The target is a tetratricopeptide repeat protein from Pseudomonas: SCAAGARAQLTFLRQAADLPDSAELKSRLAADAGDDEAAYQLAVQQLARQQYEAALDGLLKLFLRNRGYQDDLPRKTLVQVFDLLGNDHPLVTAYRRKLYQALY

The starting nanobody, numbered sequentially like the target: EVQLQASGGGLVQAGGSLRLSCAASGSTSGMQAMAWYRQSPGKERELVAKSVFDKTSYADSVKGRFTISNDAAKNTVDLQMNSLKPEDTAVYYCNAALLILTLEDISVEHVWGQGTQVTVSS

Folding the sequences together gives this model.
Amino acid sequence: SCAAGARAQLTFLRQAADLPDSAELKSRLAADAGDDEAAYQLAVQQLARQQYEAALDGLLKLFLRNRGYQDDLPRKTLVQVFDLLGNDHPLVTAYRRKLYQALY
Amino acid sequence: EVQLQASGGGLVQAGGSLRLSCAASGSTSGMQAMAWYRQSPGKERELVAKSVFDKTSYADSVKGRFTISNDAAKNTVDLQMNSLKPEDTAVYYCNAALLILTLEDISVEHVWGQGTQVTVSS
């Protein structure tokens, strides 16, 4: 719903304020592609800036590589982004298909 | 919850045709991964045809004779079976693969319909 989506977007903004900036996180990932913390925090920075496709791509990759990262955070965040965008959003359609293909 | 009901089976002579239909209930989202399987007595269930995101594939034994198609408006998937052989005699089952996407789980779950008997006499 609209209220739930607004709360999710505000939550991402609040989280991002306490995290390293995107340039630092991208540098960490360049040095170590397996840096799950940097991958997740970059996705949060991207969500805060409404860069949803980049965030979904990073979250999907993290989910497939390490589903249990910080108490299943990639899964929970993917669902929150899908809920924020809504079932009819082209990105939701595209990333549901990617999940389906990866898990089928 | 989704339930699948297969229909259209029956007795046909070799060389004949049948059209199987699988209707889904309890779901309004389009079926994006659906399949037909078959099982003869004493054998394991085998894949006959599948349709995944507009891509179809078939078991070698049925290629060129069977065609899978879906109708998202009716929530059905059909299997057109032509040039039937006695070896095609089996119980045919439809299957749907559903994406579960909740805060508690992301996974693919399979739903099976009840079978419909196809018997091809020589």

Nothing here is measured: the structures and the effects on binding are all computed predictions.

Problem: Is predicted binding worse or better with the binder changes L103I and I106R?

Solution: Far worse, with no reliable binding position. In the binder's CDR3, L103 lies against target K76 and V79, and I106 against target F63, R75 and L99. Arginine probably suits that largely nonpolar patch poorly, though either change could be responsible. The starting design remains the parent sequence, the best so far, from which each mutant is made.

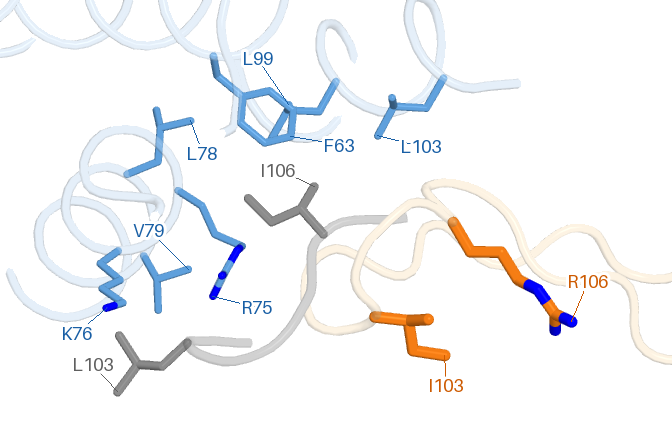
I106R and L103I laid onto the earlier pose near target F63, R75 and V79, with old side chains gray, new ones orange and target residues blue. These views use one predicted model apiece and draw its polar contacts as dashes; the text counts only contacts that most of the models share.

Problem: Say whether F53V with I106F hurts or helps modelled binding.

Solution: Neither, so the parent sequence stays. In CDR2, F53 reaches target R97, Y100 and Q101, while the smaller valine keeps only R97. Binder F106 holds on to target F63 and L99 and trades R75 for R67, L103 and Y104. Both positions seem to accept another hydrophobic residue, unless a gain masks a loss.

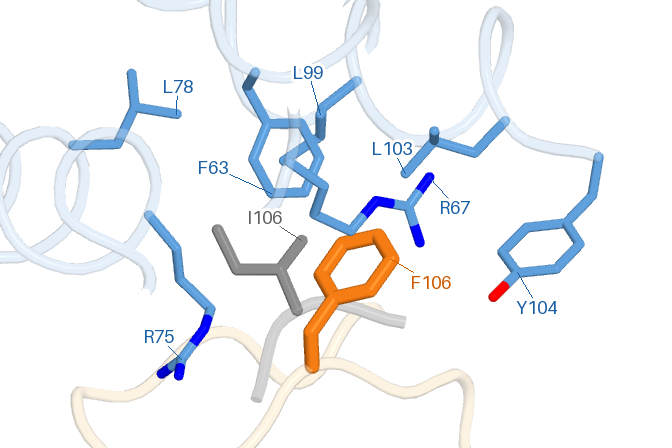
I106F among target F63, R67, L99, L103 and Y104.

Problem: Do L99W and H110G favour binding or disfavour it?

Solution: They are predicted to disfavour it strongly, and no convincing complex forms. In CDR3, L99 nestles among target R96, L99 and Y100, while H110 rests on target Y104. Tryptophan may be too bulky for the first site, and glycine leaves no side chain for the second.

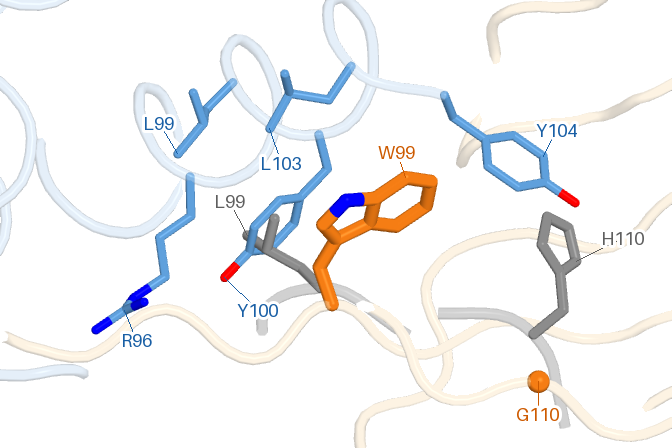
L99W and H110G with target R96, L99, Y100 and Y104.

Problem: Verdict on Q32Y with L98A?

Solution: Highly detrimental in the prediction, which cannot place this mutant reliably. Binder Q32 in CDR1 and L98 in CDR3 only graze target Y100, so their contacts do not explain the loss.

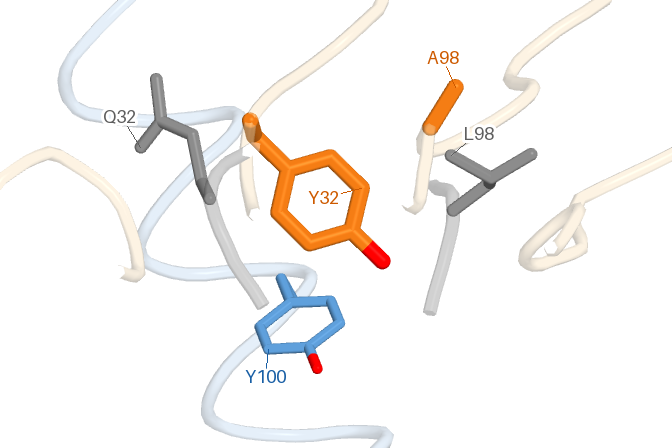
Q32Y and L98A near target Y100.

Problem: What happens to binding in the L101F, L103H mutant?

Solution: It is expected to fall sharply, and the binding position becomes uncertain. In CDR3, L101 fits against target V79, F82 and R96, and L103 against target K76 and V79. A rigid phenyl ring may crowd the first site, and the more polar histidine may suit the second poorly.

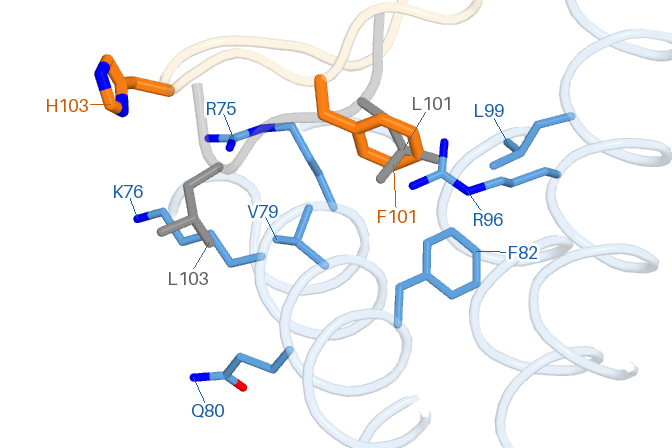
L101F and L103H with target K76, V79, F82 and R96.

Problem: Is predicted binding worse or better with F53L and S107T?

Solution: Neither; it is about unchanged, and the parent sequence stays. Binder L53 keeps target R97 and Q101 but lets go of Y100, while CDR3 residue 107 remains peripheral. The binder shifts, its L101 gaining target R75 and L78 as its I106 loses target F63 and R75, perhaps an even trade.

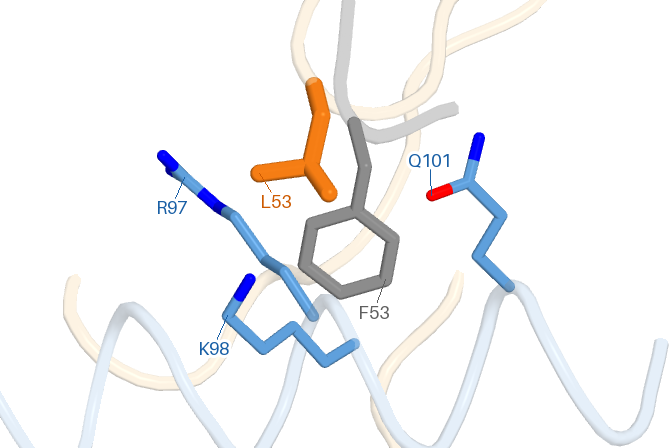
F53L near target R97, K98 and Q101, with the old binder laid onto the new pose.

Problem: Say whether A97P with L99V hurts or helps modelled binding.

Solution: It hurts greatly, leaving no dependable complex. The backbone of binder A97, in CDR3, hydrogen-bonds to target Y100, and proline, which is rigid and lacks an amide hydrogen, could disrupt that arrangement. Valine may also be too short to fill the space among target R96, L99 and Y100.

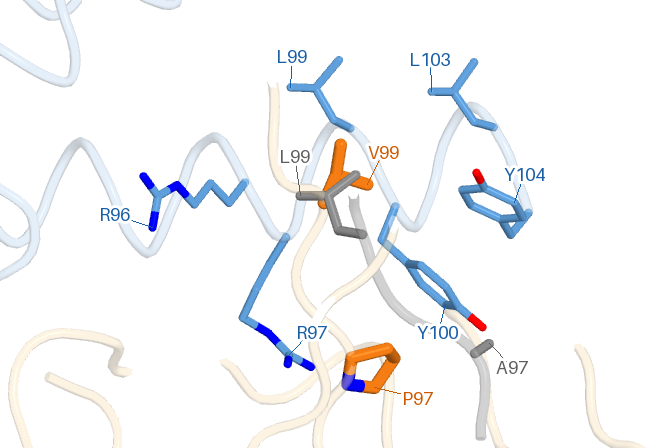
A97P and L99V with target R96, L99, Y100 and Y104.

Problem: Do A97G and E104D favour binding or disfavour it?

Solution: They are predicted to favour it strongly, and this mutant becomes the parent sequence. Glycine gives up alanine's packing against target Y100 and Y104 but keeps the backbone hydrogen bond to Y100. Binder A35 and K50 now hydrogen-bond to Y104, the target's last residue, suggesting that losing a methyl group lets it settle closer. Binder residue 104 only brushes target R75 before and after, though its contribution cannot be separated.

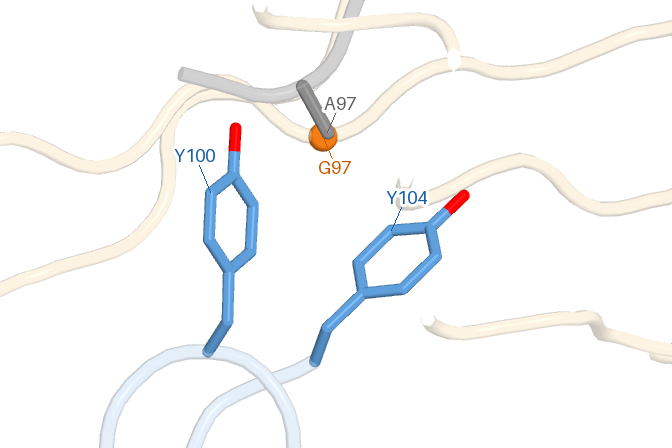
A97G beside target Y100 and Y104.

Problem: Verdict on S107V with H110I?

Solution: Detrimental, as computed. Binder V107 stays at the fringe, near target R67 and L103, and I110 lies against target Y104 as histidine does. Binder V52 loses a backbone hydrogen bond to target Q101, but packing is gained elsewhere, so the contacts give no clear cause.

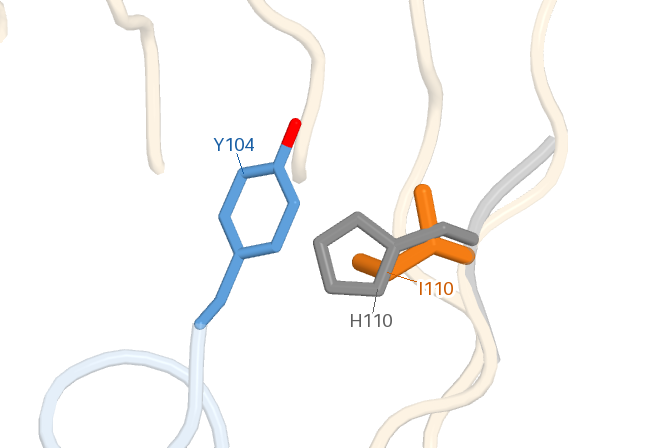
H110I beside target Y104.

Problem: What happens to binding in the D54P, G97Y mutant?

Solution: It is expected to go down. In CDR2, proline loses aspartate's faint contact with target Q101, while binder Y97 loses the backbone hydrogen bond to target Y100. The binder shifts, and its A33 and A35 lose their hold on target Y104, plausibly because the new ring takes up room that Y104 needs.

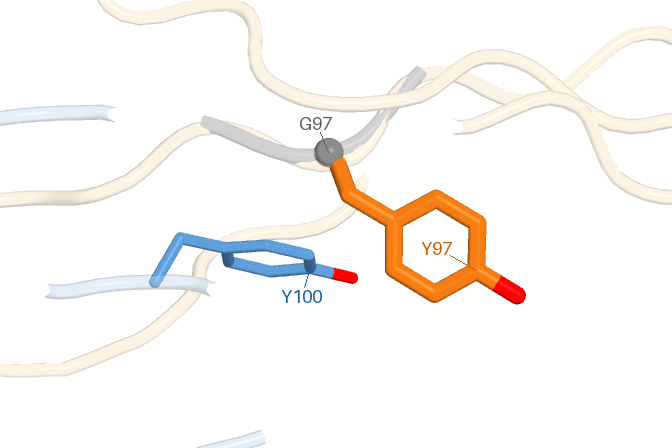
G97Y near target Y100, with the old binder laid onto the new pose.

Problem: Is predicted binding worse or better with M31S and L103M?

Solution: Better, and both changes join the parent sequence. Binder M103 keeps the backbone hydrogen bond to target R75 and the contact with V79, and adds K76, perhaps because its long, flexible side chain can follow the lysine's nonpolar stem. Binder I106 gains target L78, although G97 loses its bond to target Y100. CDR1 residue 31 has no lasting contact in either form but could act indirectly.

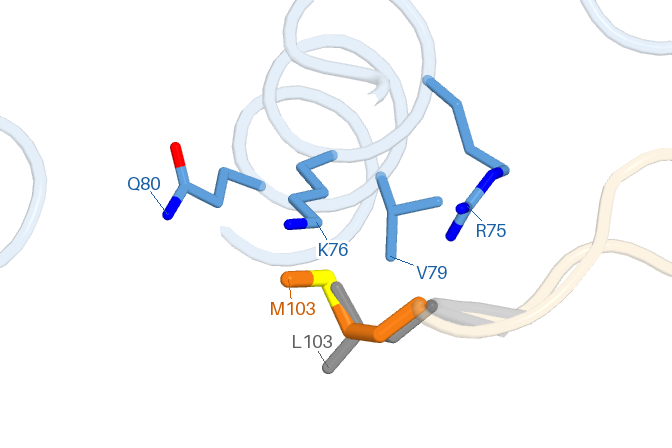
L103M with target R75, K76, V79 and Q80.

Problem: Say whether K50G with L99T hurts or helps modelled binding.

Solution: It hurts badly, and no trustworthy placement emerges. Glycine removes the CDR2 lysine that hydrogen-bonds to the backbone of target Y104. Threonine puts a short, polar side chain where leucine meets target R96, L99 and Y100. Either loss might be enough.

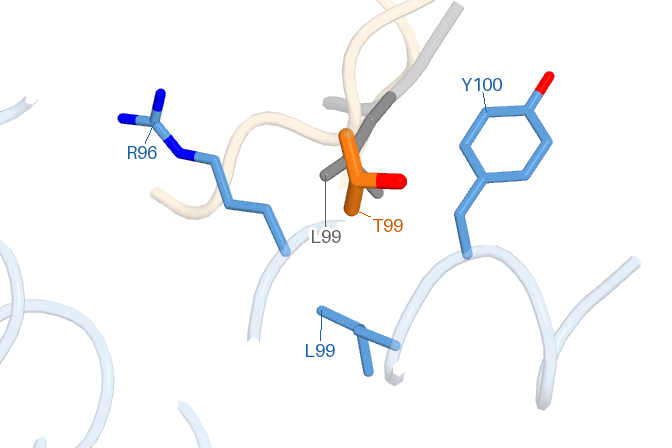
L99T among target R96, L99 and Y100.

Problem: Do F53G and G97Q favour binding or disfavour it?

Solution: They disfavour it in the prediction. Without its ring, binder residue 53 leaves target Y100 and scarcely reaches R97. Binder Q97 hydrogen-bonds to target Y100, yet A33 and A35 again lose contacts with target Y104. The new bond apparently cannot repay these losses.

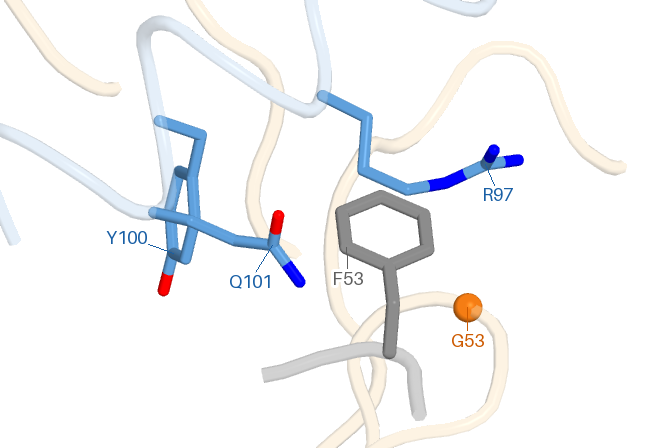
F53G near target R97, Y100 and Q101.

Problem: Verdict on T102F with I106Q?

Solution: Very detrimental, as modelled. Binder I106 sits among target F63, R75, L78, V79 and L99, whereas glutamine abandons them and merely skims R67. Binder residue 102 is marginal either way, so the likelier cause is a polar side chain at a hydrophobic site.

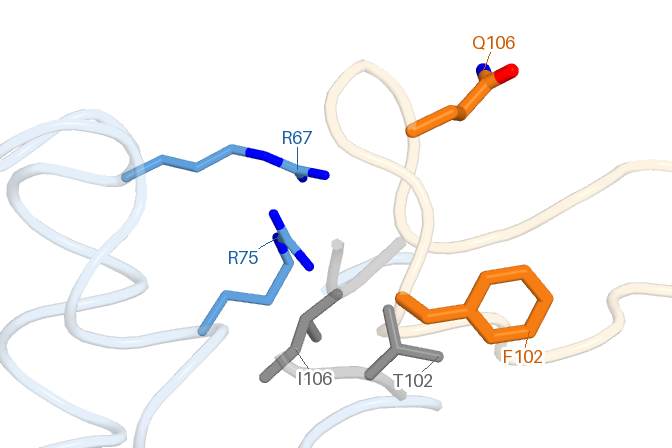
I106Q and T102F near target R67 and R75, with the old binder laid onto the new pose.

Problem: What happens to binding in the M34V, F53Y mutant?

Solution: It is predicted to drop. Tyrosine meets target R97 and Y100 just as phenylalanine does, and CDR1 residue 34 still only grazes target Y104, so these contacts offer no explanation. Indirect losses may matter, including the packing of binder K50 against target Y104 and of binder K55 against target Q101.

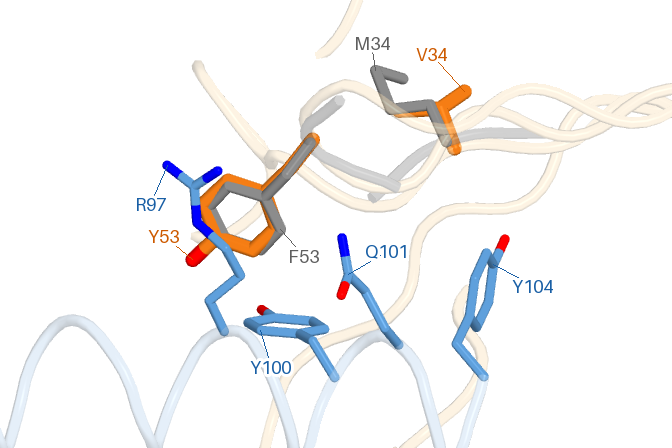
F53Y and M34V with target R97, Y100, Q101 and Y104.

Problem: Is predicted binding worse or better with L98V and T102S?

Solution: Neither; it is much the same, and the parent sequence stays. Binder residue 98 still brushes target Y100, and residue 102 target R75 and V79. Conservative changes seem tolerable at these lightly engaged CDR3 positions.

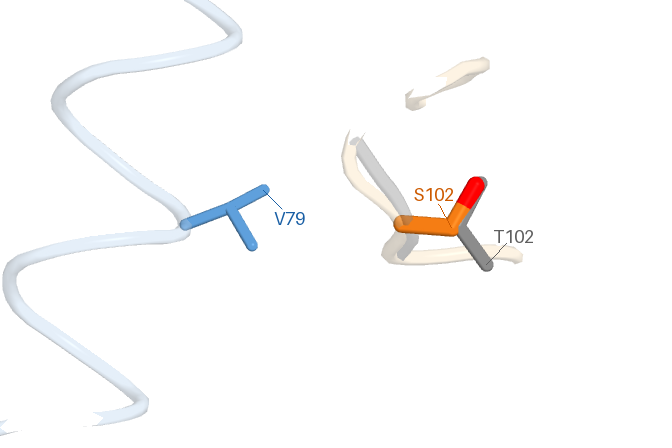
T102S beside target V79.

Problem: Say whether A33L with L101Y hurts or helps modelled binding.

Solution: It hurts severely. Tyrosine loses leucine's close fit against target V79 and F82. In CDR1, L33 keeps target Y100 and Y104 and adds a backbone hydrogen bond to Y104, but binder K50 and V52 lose contacts along that stretch. Both new side chains may be too large.

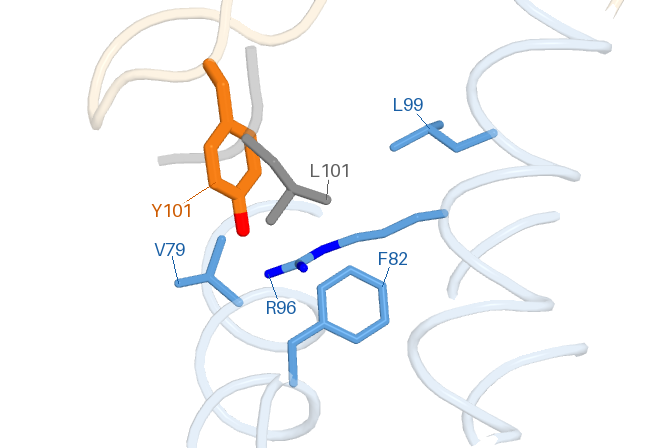
L101Y with target V79, F82, R96 and L99.

The best design overall carries M31S, A97G, L103M and E104D, and is predicted to bind far better than the start, with a confidently modelled interface: EVQLQASGGGLVQAGGSLRLSCAASGSTSGSQAMAWYRQSPGKERELVAKSVFDKTSYADSVKGRFTISNDAAKNTVDLQMNSLKPEDTAVYYCNAGLLILTMDDISVEHVWGQGTQVTVSS

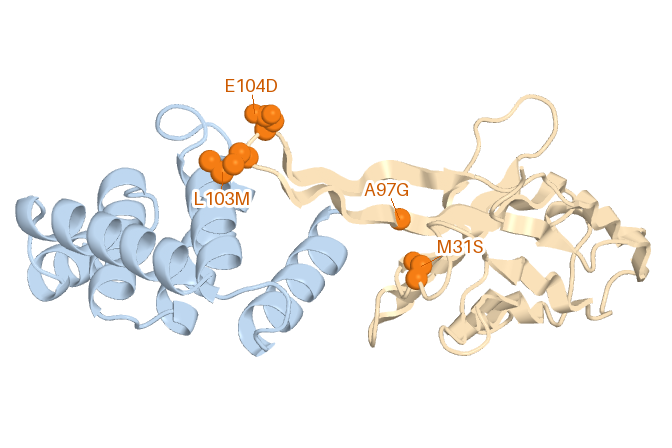
The final complex, with the target pale blue, the binder pale orange and side chains that differ from the start as orange spheres.

The predictions favour a binder that encloses target Y100 and Y104 and lays hydrophobic CDR3 side chains along the neighbouring helices. Since every mutant carries two changes, preferences at single positions are inferences. Around the tyrosines, the binder does best with glycine at 97, a small A33, hydrogen bonds from A35, K50 and N95 to target Y104, and packing from V52, V108 and H110. Along the helices, the favoured binder residues are leucine at 99 and 101, methionine at 103 and isoleucine at 106, where phenylalanine also seems tolerated. Binder position 53, against target R97, appears to accept phenylalanine, leucine or valine.

In the binder, the predictions argue against proline or large side chains at 97, larger or shorter replacements at 99, aromatic rings at 101, polar or charged residues at 106, and glycine or tyrosine at 53.